The site on this bacterial SnoaL-like domain-containing protein posed a mixed chemical problem. Arginines and lysines, with flexible hydrocarbon stems and charged tips, lay among acidic helix residues, a hydrophobic strand and a proline-containing tail. An antibody Fv had to cover this surface while compensating for any charge it shielded from water.

Target sequence: MTDQTREPARAPEALAALFNRRANAGDVEGLVALYEPDAVLAAGRVVATGHAEIRTFYADLLARKSDFPAPETPPPLRNGALAMTFARLPNGAFSVEVAREQADGTWLWAIDQLKLAPPKS

Starting Fv: VH: QITLKESGPTLVKPTQTLTLTCTFSGFSISTPFISGSWIRQPPGKALEWLALIDYKDEKYNNPSLKSRLTVTKDTSKNQVVLTMTNMDPVDTATYYCARAVSDWIIDYWGQGTLVTVSS VL: DIQMTQSPSSLSTSVGDRVTITCRASQGIYDKLAWYQQKPGKAPKLLIYEATELFSGVASRFSGSGSGTDFTFTISSLQPEDVATYFCQQYDELPFTFGQGTKLEIK

Backbone model:
């Protein structure tokens, strides 16, 4: 384990790139660190609340999958200390997040809706 | 290594109650987002899902068998138990336990146990 | 309940051949489809989840495609160890439902 502080997101745009790098590195704690302590993550039937449940979710995901393609990231929609961030994967999966500016000026995800499926039909 | 093992009777008489136990190894059934599930396969027929119990003890039964099925969990023994009442010869099948993760992806199955229902 | 129609019910072909098995769901299930392999006397094994994602440790000759209602499972070059029954399963809603299975044999 390194004793070094992980690179923070200094703008909401940075979160997706950090996520992609940490996911491909197998860095579960680094993924959790992109979220506020009380963040909510939804993925299908999973609703993970807080770091402990988010950690369990990513530990399982990274045990099953090791290659995470770089997403297309449209520009965020920012309103002050809040931003809506987006990610589209090459397979069409789409994520929407709410990011919040922290007191130190860094950004974390407060709400994450992973992998929205297209409408049926 | 993740393993699932079914245990219980292999021969049951009509009208009796079947109780099957699944013992999990290599993980805890109480881990968030992990569910235990039961599936059966009658000889020569498709697999049929029976029941699921999640890490919060929420229980789901196949509606076609709903009143006959009970699924419970014993986290201290890392086990899930299926009880099925009023057994009939048409219930003869191989019974599997399975683990479902995340958005209910079944990733590991037990070897299964053949349960024969006859006089 | 969502019905899963799988075809063919059996298939006999040669080592090295491309194998294609199809599943159709009676309603849209997004990508909530899994493919399993079951060898005689053995537990089923997950091969593919989310219609196209290869499960950890599964050989790259196995693949899946499709979304919505029509799904395809492919073995690009059949190997002797691939003799098994293959079946699809939807997990979009309960009850989970399964295809009838395809028994794959080598000529």
């Amino acid at each position: 384990m390194t004793d070094q502080t992980r690179e923070p997101a200094r703008a909401p745009e940075a979160l997706a790139a950090l996520f992609n790098r940490r996911a491909n590195a197998g860095d579960v704690e680094g993924l959790v660190a992109l979220y506020e302590p009380d963040a909510v993550l939804a993925a299908g039937r999973v609703v993970a609340t807080g770091h402990a449940e988010i950690r369990t979710f990513y530990a399982d995901l990274l045990a099953r999958k090791s290659d995470f393609p770089a997403p297309e990231t449209p520009p965020p929609l920012r309103n002050g200390a809040l931003a809506m961030t987006f990610a589209r994967l090459p397979n069409g999966a789409f994520s929407v997040e709410v990011a919040r500016e922290q007191a130190d000026g860094t950004w974390l995800w407060a709400i994450d809706q992973l992998k929205l499926a297209p409408p049926k039909s | 290594q993740i393993t699932l093992k079914e245990s219980g009777p292999t021969l049951v008489k009509p009208t009796q109650t079947l109780t099957l136990t699944c013992t999990f190894s290599g993980f805890s059934i109480s881990t968030p987002f992990i569910s235990g599930s039961w599936i059966r396969q009658p000889p020569g027929k498709a697999l049929e899902w029976l029941a699921l119990i999640d890490y919060k003890d929420e229980k789901y039964n196949n509606p076609s068998l709903k009143s006959r099925l009970t699924v419970t969990k014993d986290t201290s023994k890392n086990q899930v138990v299926l009880t099925m009442t009023n057994m009939d010869p048409v219930d003869t099948a191989t019974y599997y336990c399975a683990r479902a993760v995340s958005d209910w992806i079944i990733d590991y199955w037990g070897q299964g146990t053949l349960v024969t229902v006859s006089s | 309940d969502i019905q899963m129609t799988q075809s063919p019910s059996s298939l006999s072909t040669s080592v090295g051949d491309r194998v294609t098995i199809t599943c159709r769901a009676s309603q849209g299930i997004y990508d909530k489809l899994a493919w399993y392999q079951q060898k005689p006397g053995k537990a089923p094994k997950l091969l593919i989840y989310e219609a196209t994602e290869l499960f950890s440790g599964v050989a790259s000759r196995f693949s899946g495609s499709g979304s919505g209602t029509d799904f395809t499972f492919t073995i690009s070059s059949l190997q002797p160890e691939d003799v098994a029954t293959y079946f699809c399963q939807q997990y979009d809603e309960l009850p989970f439902t399964f295809g009838q299975g395809t028994k794959l044999e080598i000529k």

All structures and outcomes here came from a computational model and, though plausible, were not checked by experiment. Numbering is sequential along each chain and follows no antibody scheme. Antibody residues are marked heavy or light, and all others belong to the target. Each variant was compared with the reference, the best design up to that point.

Heavy T31A, in CDR-H1, was predicted to be neutral and was not kept. The threonine had only grazed target T56, and alanine made no lasting contact, so there was apparently little to lose. A salt bridge between light D31 and target K115 also appeared, without moving the ranking.

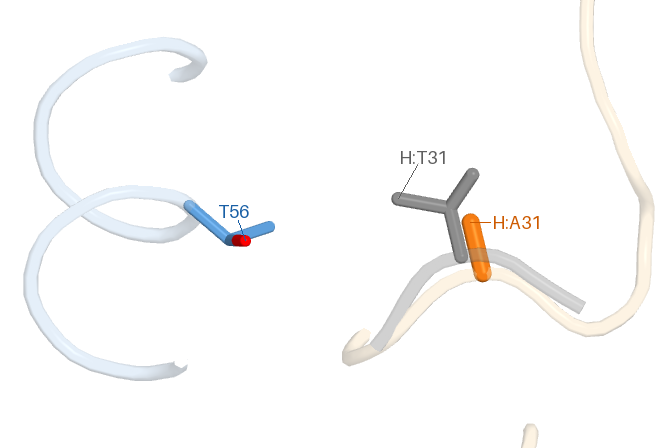
Heavy T31A near target T56, with the old side chain in gray, the new one in orange and target residues in blue. Only one of the repeated predictions is pictured each time, with dashes for its possible hydrogen bonds; the text goes by what most predictions agree on, which may be fewer bonds.

Light F55Y, in CDR-L2, ranked better and became the reference. Both rings lay against target R64, and the added hydroxyl may have suited the polar surroundings of an arginine, although it showed no hydrogen bond to the target. The bridge from light D31 to K115 formed here too, but it had also accompanied the neutral variant, so the contacts left the gain largely unexplained.

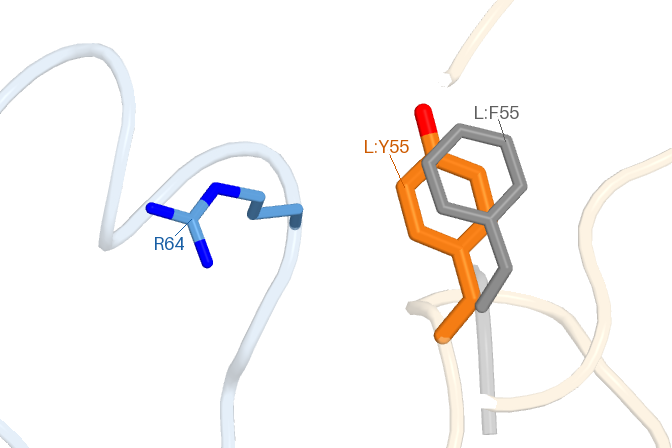
Light F55Y beside target R64.

Light G28D, in CDR-L1, left the ranking about the same, and glycine stayed. Its backbone had hydrogen bonded to target K120, whereas aspartate only brushed that lysine, and light Y30 lost contact with A117. Placing an acid near a flexible lysine was not enough to produce a salt bridge.

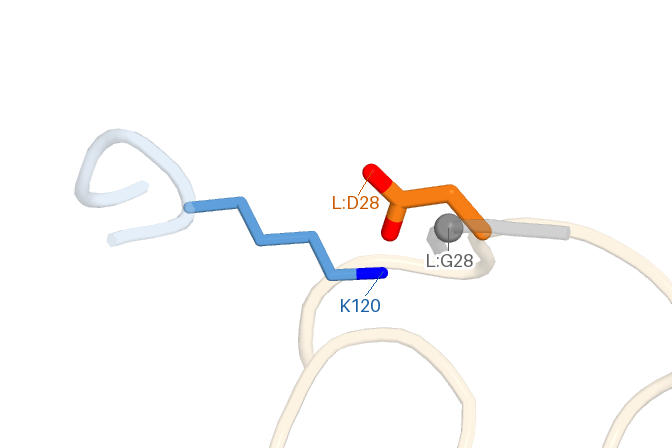
Light G28D beside target K120.

With light K32Y, also in CDR-L1, predicted affinity increased, and the mutation was carried forward. The lysine had held a positive charge close to target K115. Tyrosine removed that charge and rested against P118, while heavy I105 gained contact with R64. Relief of repulsion and the pairing of an aromatic ring with proline probably outweighed the losses nearby: light G28 gave up its hydrogen bond to K120, and light Y30 no longer touched A117 or bonded to the P118 backbone.

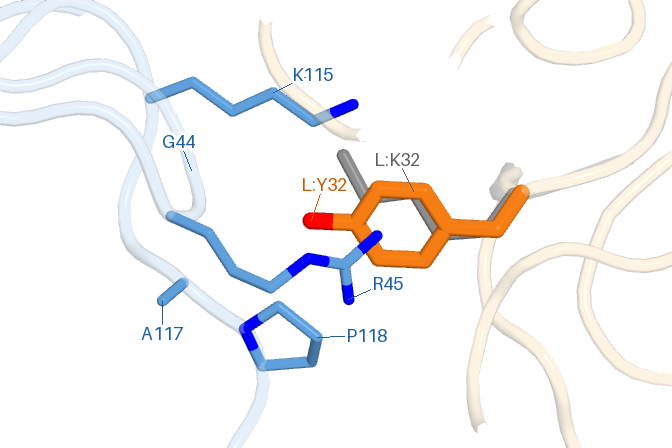
Light K32Y among target G44, R45, K115, A117 and P118.

Light Y32V + light E50D, spanning CDR-L1 and CDR-L2, came out behind in the prediction and was discarded. Valine did not maintain the contact that tyrosine had made with target P118. Light E50 had been at the fringe of R64 and K115, and the shorter aspartate skimmed only K115. Renewed contacts from light G28 and light Y30 to K120 did not compensate. Loss of the ring was a plausible cause, but neither mutation was tested alone.

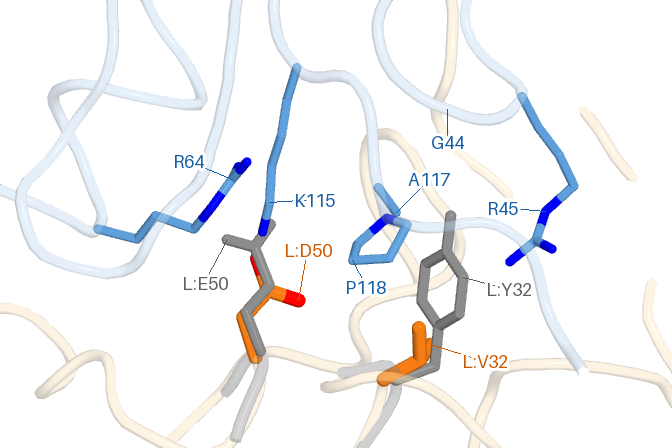
Light Y32V + light E50D with target residues including R64, K115 and P118.

Heavy F33N, in CDR-H1, ranked far worse, so phenylalanine was retained. Its ring had covered V46, V47 and A48 on the target strand and reached E53 on a helix. Asparagine held none of these contacts. A small polar amide was presumably a poor substitute for a broad nonpolar face on this mostly hydrophobic patch.

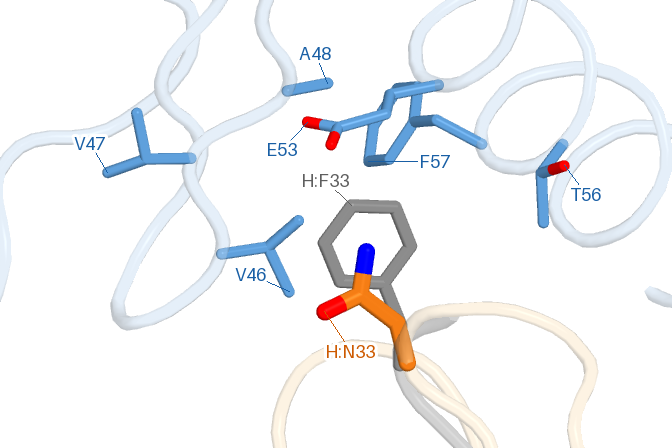
Heavy F33N with target V46, V47, A48, E53, T56 and F57.

Heavy P32A + light D92Y came out ahead in the prediction, and both mutations entered the reference. In CDR-H1, alanine kept only a trace of the proline's contact with target T56. In CDR-L3, the aspartate had formed a salt bridge with K120 and backbone hydrogen bonds to R45 and K120. Tyrosine preserved the bond to R45 and exchanged the K120 interactions for contact with P118 and P119. Covering the prolines may have been worth more than an ion pair near the end of the chain, though this variant alone could not apportion the credit.

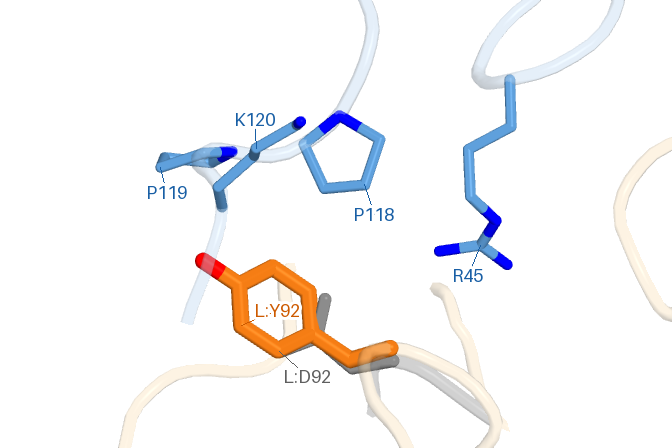
Light D92Y with target R45, P118, P119 and K120.

Heavy V101Y, in CDR-H3, was predicted to be deleterious and was dropped. Valine had sat against target D60, whereas tyrosine lay along R64 and hydrogen bonded to it. Heavy F33 also gained contact with T56, and heavy D107 was no longer close to the like charge of D60. These changes looked favorable, but light Y49 lost its contact with R64. The larger ring may have competed for an arginine that was already well accommodated.

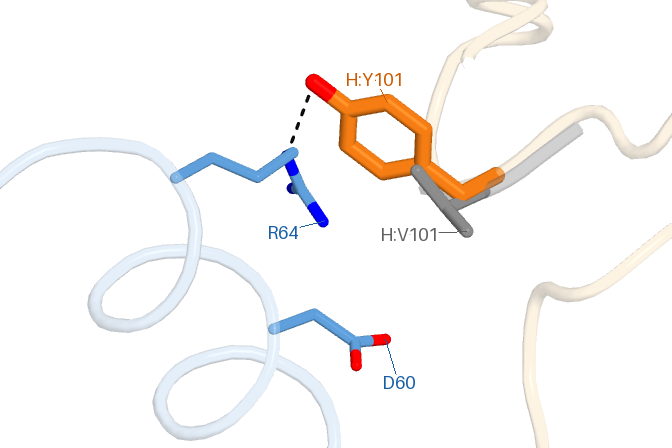
Heavy V101Y near target D60 and R64.

Light Y30R, in CDR-L1, made the design more likely to bind, by the model, and was adopted. The tyrosine had leaned on target P119, and arginine instead hydrogen bonded to the backbone of L116. With light Y92 also covering P119, the old ring may have been dispensable. Arginine is a long hydrogen bond donor, and reaching a backbone carbonyl could explain why it suited a tail that carried positive charges of its own.

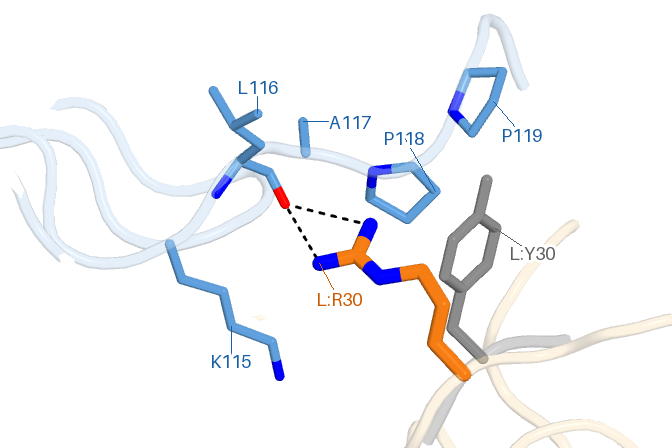
Light Y30R along target K115, L116, A117, P118 and P119.

Predicted affinity decreased sharply with heavy S102K, in CDR-H3, and the reference stood. Serine had been in light contact with target V46, F57, D60 and R64. The model could not place the lysine variant reliably, so its contacts could not be interpreted. A long cation might have crowded this recess or been repelled by R64, but that remained conjecture.

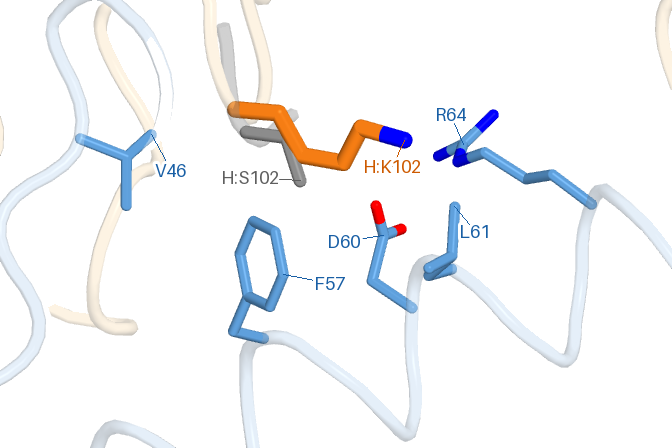
Heavy S102K with target V46, F57, D60, L61 and R64.

Light D31Y + light S56I ranked worse, and neither mutation was kept. In CDR-L1, tyrosine replaced the aspartate's salt bridge to target K115 with a glancing contact. Light E50 took over the bridge, but light R30 lost its bond to L116, and light Y32 came away from K115 and P118. In CDR-L2, isoleucine retained the serine's contact and backbone-to-backbone hydrogen bond with R64 and also reached S66. The losses thus clustered in CDR-L1, suggesting that the cost arose there.

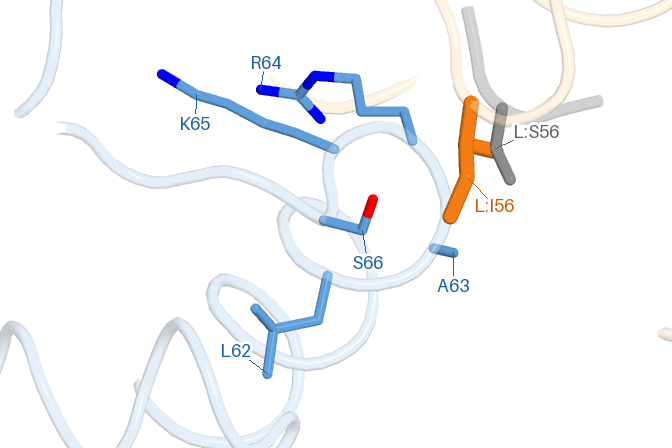
Light S56I beside target L62, A63, R64, K65 and S66.

Light D31S, on its own, fell far behind in the prediction and was rejected. Serine had no persistent contact with the target, and the same rearrangement followed: light E50 paired with K115, while light R30 and light Y32 lost their holds on the tail. Since both a large and a small uncharged replacement were accompanied by this pattern, the aspartate probably helped align CDR-L1 with the tail through its salt bridge. A bridge to the same lysine from another position did not appear to serve as well.

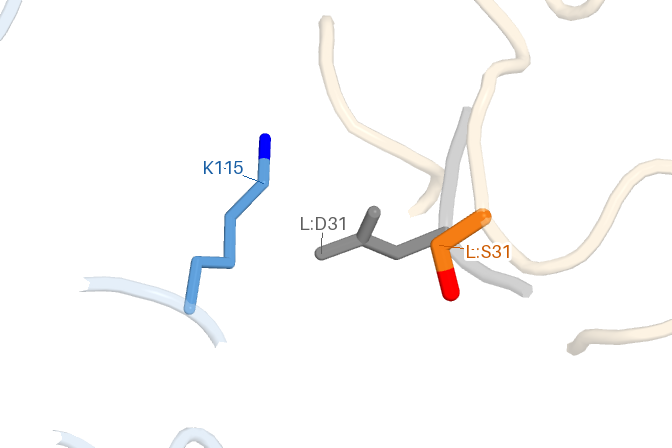
Light D31S near target K115.

Heavy A32P, which restored the original CDR-H1 proline, ranked level with the reference, so alanine remained. Proline recovered the fuller contact with target T56 to no evident benefit. This implied that light D92Y had supplied the gain in the earlier double mutation, although the background had since acquired light Y30R.

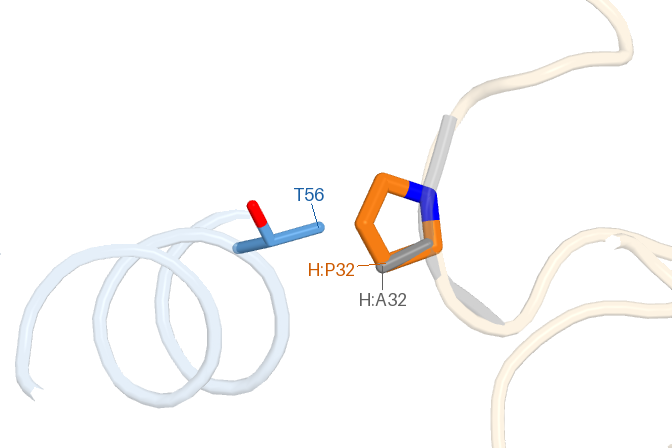
Heavy A32P beside target T56.

The framework mutation light Y49R was predicted to be strongly deleterious and was set aside. Tyrosine had lain against target R64. Arginine still touched that residue but brought a like charge next to it. Although light E53 gained a salt bridge to R64, both heavy I105 and light Y55 lost contact with it, and heavy F33 slipped off V47. Repulsion probably disturbed the group of side chains surrounding the target arginine.

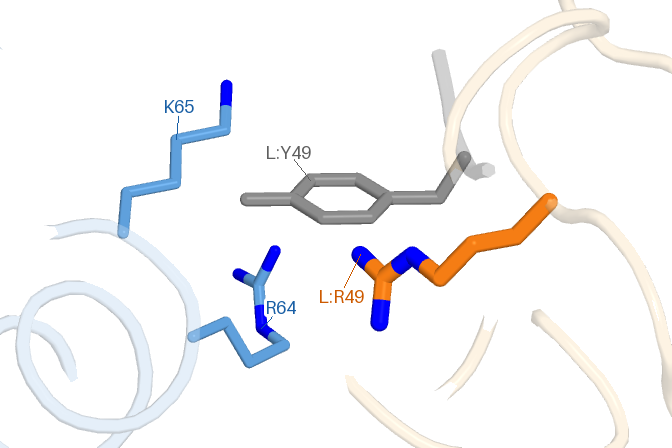
Light Y49R near target R64 and K65.

Heavy S102T, in CDR-H3, made no appreciable difference to predicted affinity, and serine was kept. Threonine fitted more closely against target V46, F57 and D60 and hydrogen bonded to D60 and R64. Light Y49 also gained a hydrogen bond to R64, while heavy I105 lost its contact there. That loss, or the cost of removing water from polar groups, may have offset the gains. The position tolerated either small hydroxyl residue, unlike lysine.

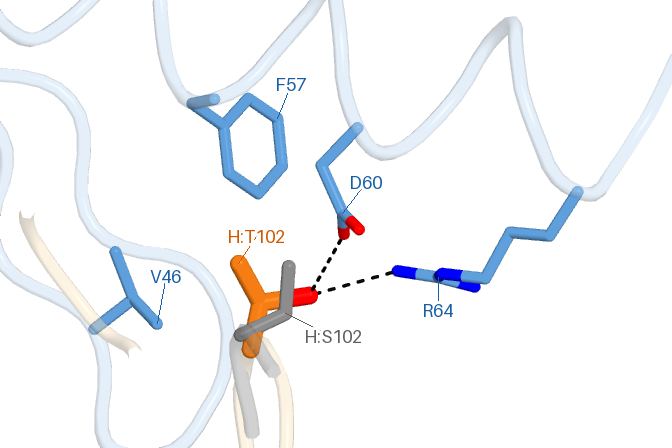
Heavy S102T among target V46, F57, D60 and R64.

The best design overall was the reference established by light Y30R. It carried heavy P32A + light Y30R + light K32Y + light F55Y + light D92Y, ranked far better than the starting Fv, and had a confidently predicted interface.

Final Fv: VH: QITLKESGPTLVKPTQTLTLTCTFSGFSISTAFISGSWIRQPPGKALEWLALIDYKDEKYNNPSLKSRLTVTKDTSKNQVVLTMTNMDPVDTATYYCARAVSDWIIDYWGQGTLVTVSS VL: DIQMTQSPSSLSTSVGDRVTITCRASQGIRDYLAWYQQKPGKAPKLLIYEATELYSGVASRFSGSGSGTDFTFTISSLQPEDVATYFCQQYYELPFTFGQGTKLEIK

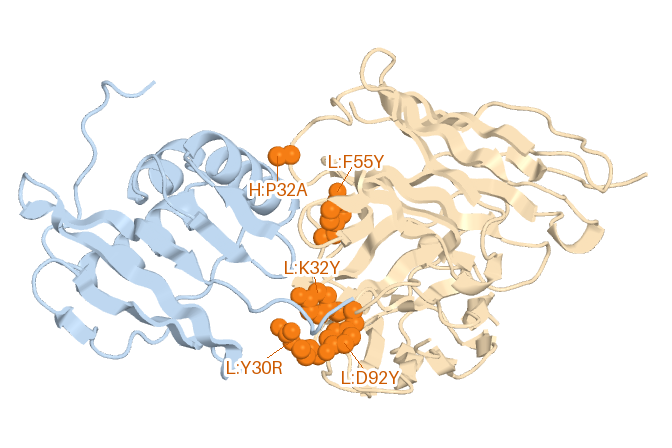
The whole final complex, with the target in pale blue, the antibody in pale orange and the side chains that differ from the start as orange spheres.

Taken together, the predictions favored a large hydrophobic ring at heavy 33 over the target strand from V46 to A48. Along the tail they favored an acid at light 31 for K115, tyrosines at light 32 and light 92 for the prolines, and a long donor such as arginine at light 30 for the L116 backbone. Target R64 was best accommodated by uncharged neighbors, namely light Y49, light Y55, light S56 and heavy I105, while light E53 paired with the adjacent K65. Target R45 was held by a salt bridge and hydrogen bonds from heavy D103, contact with heavy W104, and the backbones of light Y91 and light Y92, although of these only light 92 was varied.

The predictions disfavored a positive charge at light 32 or light 49, close to the target's own cations, as well as loss of the light 31 acid, a small polar residue at heavy 33, and bulky replacements at heavy 101 or heavy 102. Heavy 31, heavy 32 and light 28 were indifferent to the mutations tried, and added hydrogen bonds did not by themselves ensure a better ranking.